Client: The target is the probable sulfate/thiosulfate import ATP-binding protein CysA: MSILIENISKRFGSFQALDRVNLEIKNGSLVGLLGPSGSGKSTLLRVLAGLEKPDSGRIWLEGQDATQMKLQDREIGFVFQNYALFPHLTVSENVAFGLEIQKIDSLLKKKRVNELLKLMQLEKFGDSYPNQLSGGQRQRVALARALAMEPKVLLLDEPFAALDAKIRKQLRSWLRELHHKISVTTVFVTHDYSEAMELAQEIVLLENGKIIQIGSAQELSDHPTNTFVTNFLGLK

The starting nanobody is: QLQLVESGGGLVQAGGSMRLSCAASRNIDLVAFGWHRQAPGKQRELVAKIILDKTHEADSVKGRFTISRDNTKNTVYLQMNSLKVEDTAVYYCAAADYYDFGVYWGQGTQVTVSS

Consultant: Every structure and effect on binding here comes from computation, not experiment.

Client: Numbering each chain sequentially, what does I51K do in the nanobody's CDR2?

Consultant: This mutant is predicted to bind more weakly, so the start remains the incumbent. I51 rests against the target's L89, E93 and F97. The mutant cannot be placed reliably, but a charge probably suits that largely hydrophobic patch poorly.

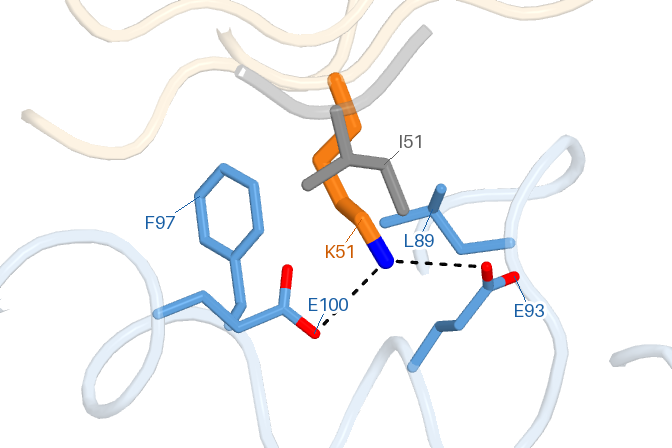
I51K near target L89, E93 and F97, with the old side chain gray, the new one orange and target residues blue. Each close-up shows one of several predicted models, with close polar atoms joined by dashes; the text goes by what most predictions agree on, which may be fewer bonds.

Client: What about V103N in CDR3?

Consultant: Predicted binding is about the same, and the incumbent stays. Asparagine keeps valine's contacts with target F86 and P87 and hydrogen-bonds to the L85 backbone. Binder Y99 gains a contact while L46 and W105 lose some packing, so the changes may cancel.

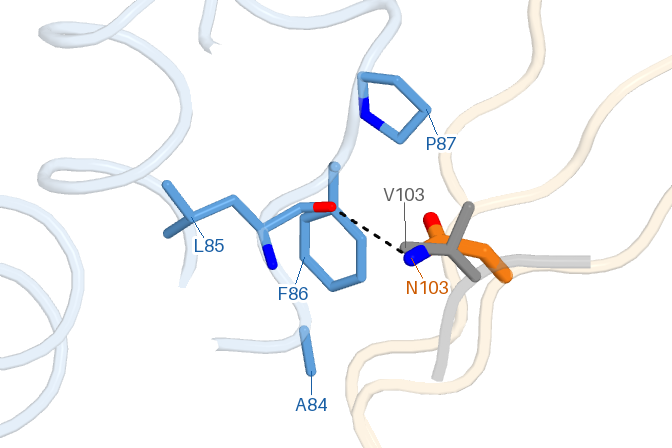
V103N beside target L85, F86 and P87.

Client: And K49S in CDR2 with G102M in CDR3?

Consultant: The pair is predicted to bind more weakly and is dropped. K49 forms a salt bridge with target E93 and a hydrogen bond to Y129, while G102 only grazes target F86. Serine cannot replace that salt bridge, but no dependable pose emerges, and either edit could be responsible.

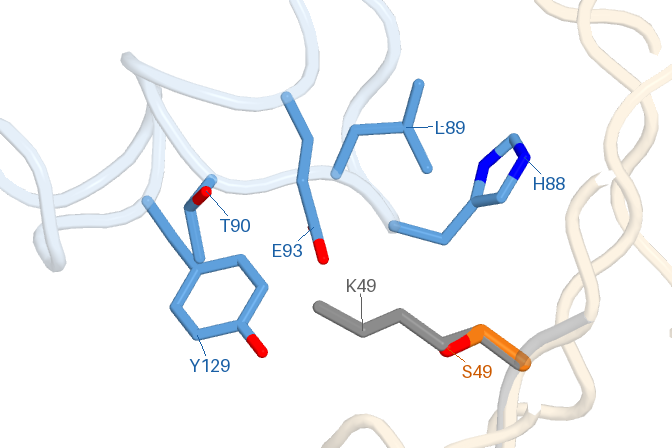
K49S laid onto the earlier design's pose, near target E93 and Y129.

Client: How does D97S in CDR3 fare?

Consultant: It is predicted to bind more tightly and becomes the incumbent. The edit removes a negative charge, but both side chains merely brush target F86 and F97, so the contacts don't explain the gain.

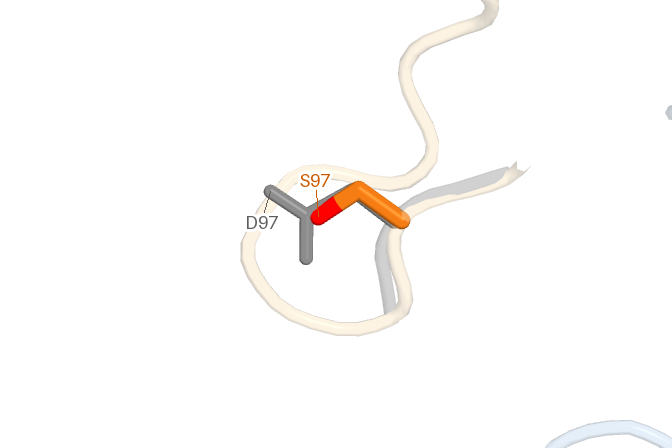
D97S, with no target residue close enough to draw.

Client: What happens with L30D in CDR1?

Consultant: This mutant is predicted to bind more tightly, so D30 joins S97 in the incumbent. Leucine packs against target I101, whereas aspartate hardly reaches it or F97. Binder F101 gains contact with target L71, while V103 and W105 lose target A84 and P87, respectively. None of this clearly accounts for the improvement.

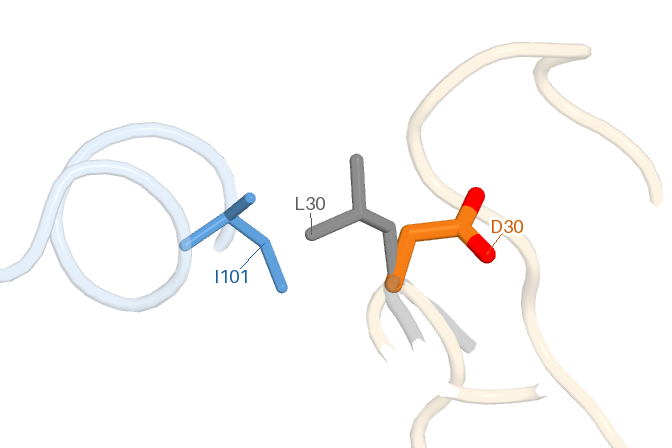
L30D beside target I101.

Client: And A32I, also in CDR1?

Consultant: It is predicted to bind far more weakly, so alanine stays. Both residues touch target L89 and F97, but the backbone hydrogen bond to target H88 disappears. The branched side chain probably keeps the loop from settling close.

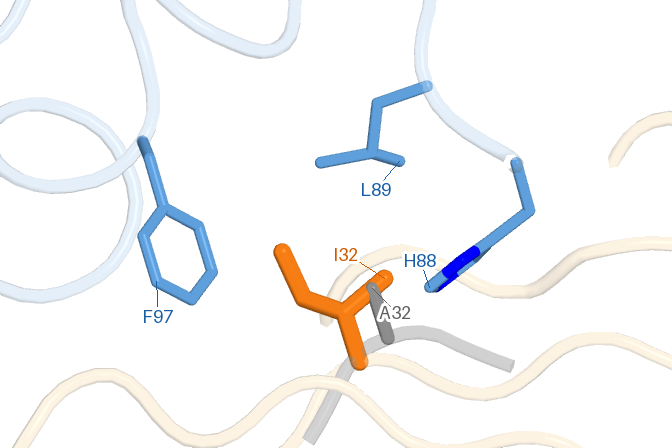
A32I among target H88, L89 and F97.

Client: What does V103I do?

Consultant: Predicted binding hardly moves, and the incumbent keeps valine. Isoleucine adds target A84 to the existing F86 and P87 contacts, but extra bulk here seems to earn nothing.

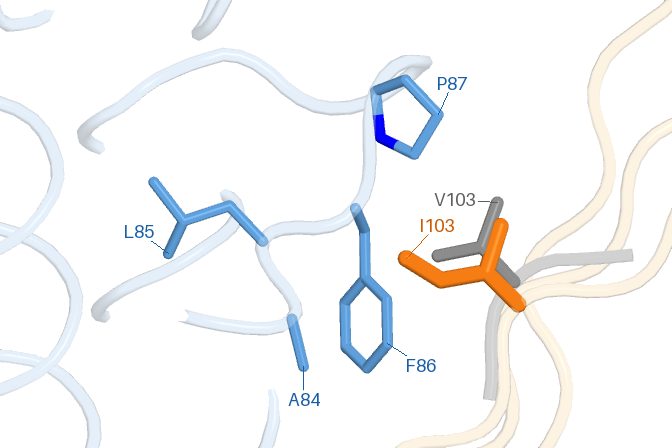
V103I near target A84, F86 and P87.

Client: How about I51R together with Y99E in CDR3?

Consultant: The mutant is predicted to bind more weakly, and neither edit is kept. Arginine trades packing against target L89, E93 and F97 for a salt bridge to E100, while binder K54 loses its own bridge to that residue. Glutamate gives up tyrosine's contacts with target Q72 and I101 and only skims target L51 and L71. Lost packing at either position may be the cost, despite new contacts from binder F101 and W105.

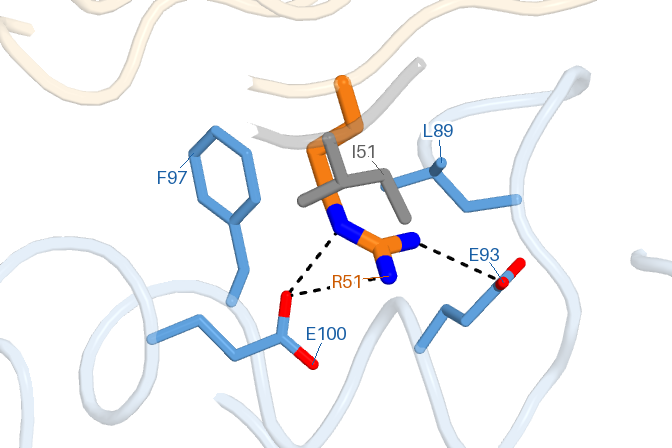
I51R near target L89, E93, F97 and E100.

Client: What about A94D in CDR3?

Consultant: Binding is predicted to be essentially unchanged, so the incumbent stands. Alanine scarcely meets target H88, while aspartate hydrogen-bonds to it. That may offset binder A32 losing its bond to H88 and L46 losing contact with target Y129.

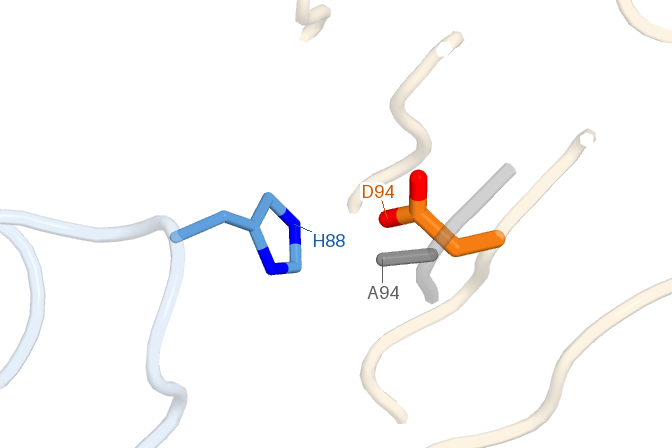
A94D beside target H88.

Client: And A96L in the same loop?

Consultant: That mutant is predicted to bind much more weakly and is set aside. Alanine sits against target F86, and leucine reaches H88 and L89 as well. However, binder A32 loses its hydrogen bond to H88, and binder K49 and L46 lose their hold on target Y129. The larger side chain seems to push its neighbors out of position.

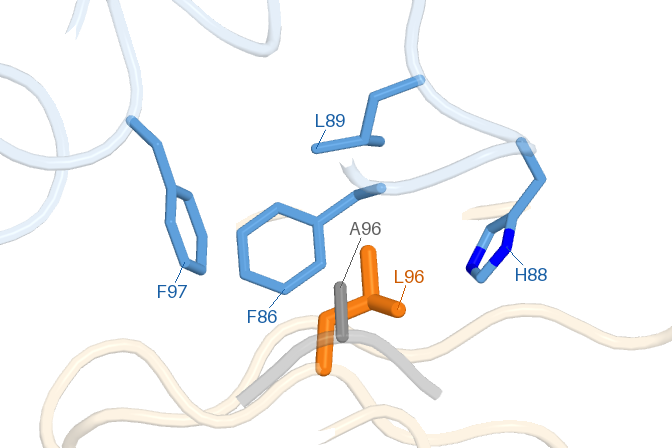
A96L among target F86, H88, L89 and F97.

Client: What comes of F101Y in CDR3?

Consultant: It is predicted to bind about as tightly as the incumbent, which stays. Tyrosine retains the ring's contacts with target L71 and F80 and adds R145, with no evident benefit from the hydroxyl.

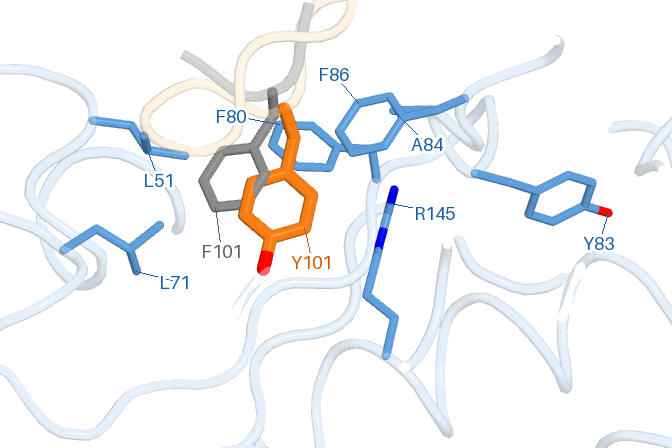
F101Y near target L71, F80 and R145.

Client: Suppose A32I is combined with Y99I?

Consultant: This combination is predicted to bind far more weakly and is discarded. There is no trustworthy pose to show what becomes of A32's bond to target H88 or Y99's packing against target Q72 and I101. A32I alone carries a large penalty, so the effect of Y99I is unclear.

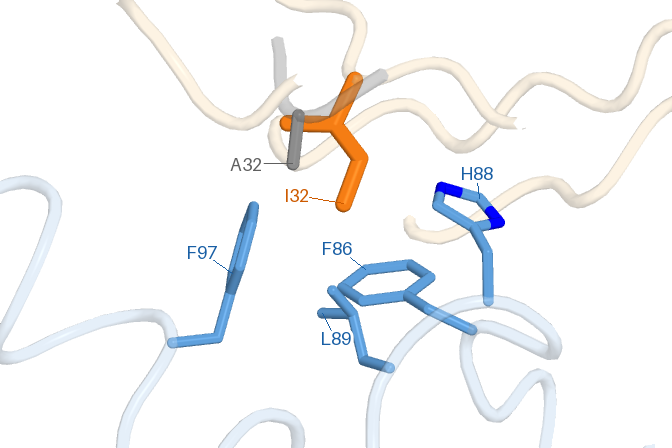
A32I near target F86, H88, L89 and F97.

Client: And F33T in CDR1 with A96L?

Consultant: The mutant is predicted to bind far more weakly, leaving the incumbent in place. Before the edits, F33 has only marginal contact with target H88, and A96 lies against target F86. Afterward, the placement is uncertain. A96L could account for the loss, so F33T cannot be judged separately.

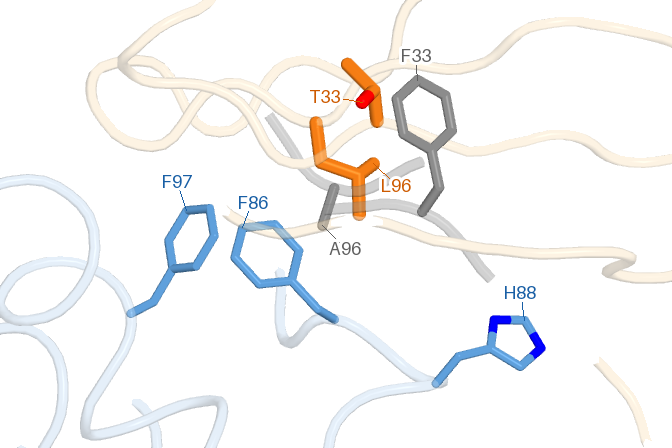
A96L and F33T near target F86, H88 and F97.

Client: How does F101W compare?

Consultant: With tryptophan, the nanobody is predicted to bind more tightly, making this the incumbent. Phenylalanine touches target L71 and F80, while tryptophan spans F80, F86, F97 and R145. Its broader ring probably covers this aromatic surface better than either phenylalanine or tyrosine.

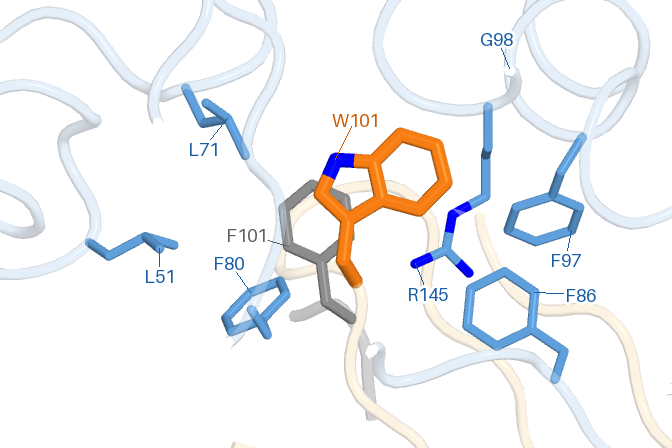
F101W among target F80, F86, F97 and R145.

Client: What about D30L with V103A?

Consultant: Together they give a mutant predicted to bind more tightly, and both are kept. Restored L30 packs against target I101, which aspartate hardly reaches, and A103 keeps target F86 but releases P87. Binder A94 and W101 gain target H88 and G98, respectively, while A32, I51 and L52 each lose some packing. The smaller alanine may let CDR3 settle closer, but neither edit is isolated in this background.

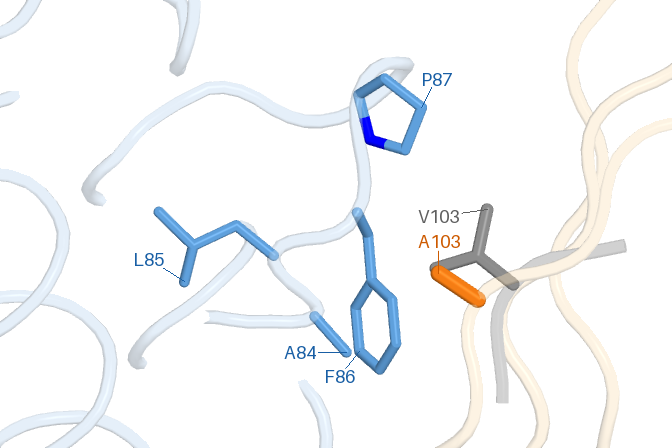
V103A beside target A84, L85, F86 and P87.

Client: Which design comes out best overall?

Consultant: That incumbent, which carries D97S, F101W and V103A and is predicted to bind far more tightly than the start, with a confidently modelled interface: QLQLVESGGGLVQAGGSMRLSCAASRNIDLVAFGWHRQAPGKQRELVAKIILDKTHEADSVKGRFTISRDNTKNTVYLQMNSLKVEDTAVYYCAAASYYDWGAYWGQGTQVTVSS

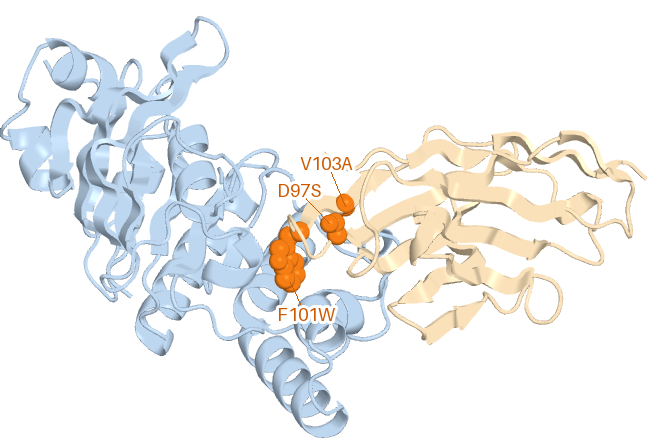
The final complex, with the target pale blue, the binder pale orange and side chains that differ from the start as orange spheres.

Client: So what does this target want from a binder?

Consultant: The predictions favor large aromatics in CDR3: W101 across the target's F80, F86 and F97, and Y98 against its F97 and I101, with a hydrogen bond to Q102. Alanines at binder positions 32 and 96 appear to allow a close approach around target H88. Hydrophobic I51 covers target L89, while binder K49 and K54 pair with target E93 and E100. The case for Y98 and K54 rests on contacts alone.

In the binder, serine is favored over aspartate at 97, alanine suffices at 103, and the preference at 30 is unsettled. The predictions argue against bulk at 32 or 96 and positive charge at 51, and against adding contacts at the expense of the existing hydrogen bonds and salt bridges.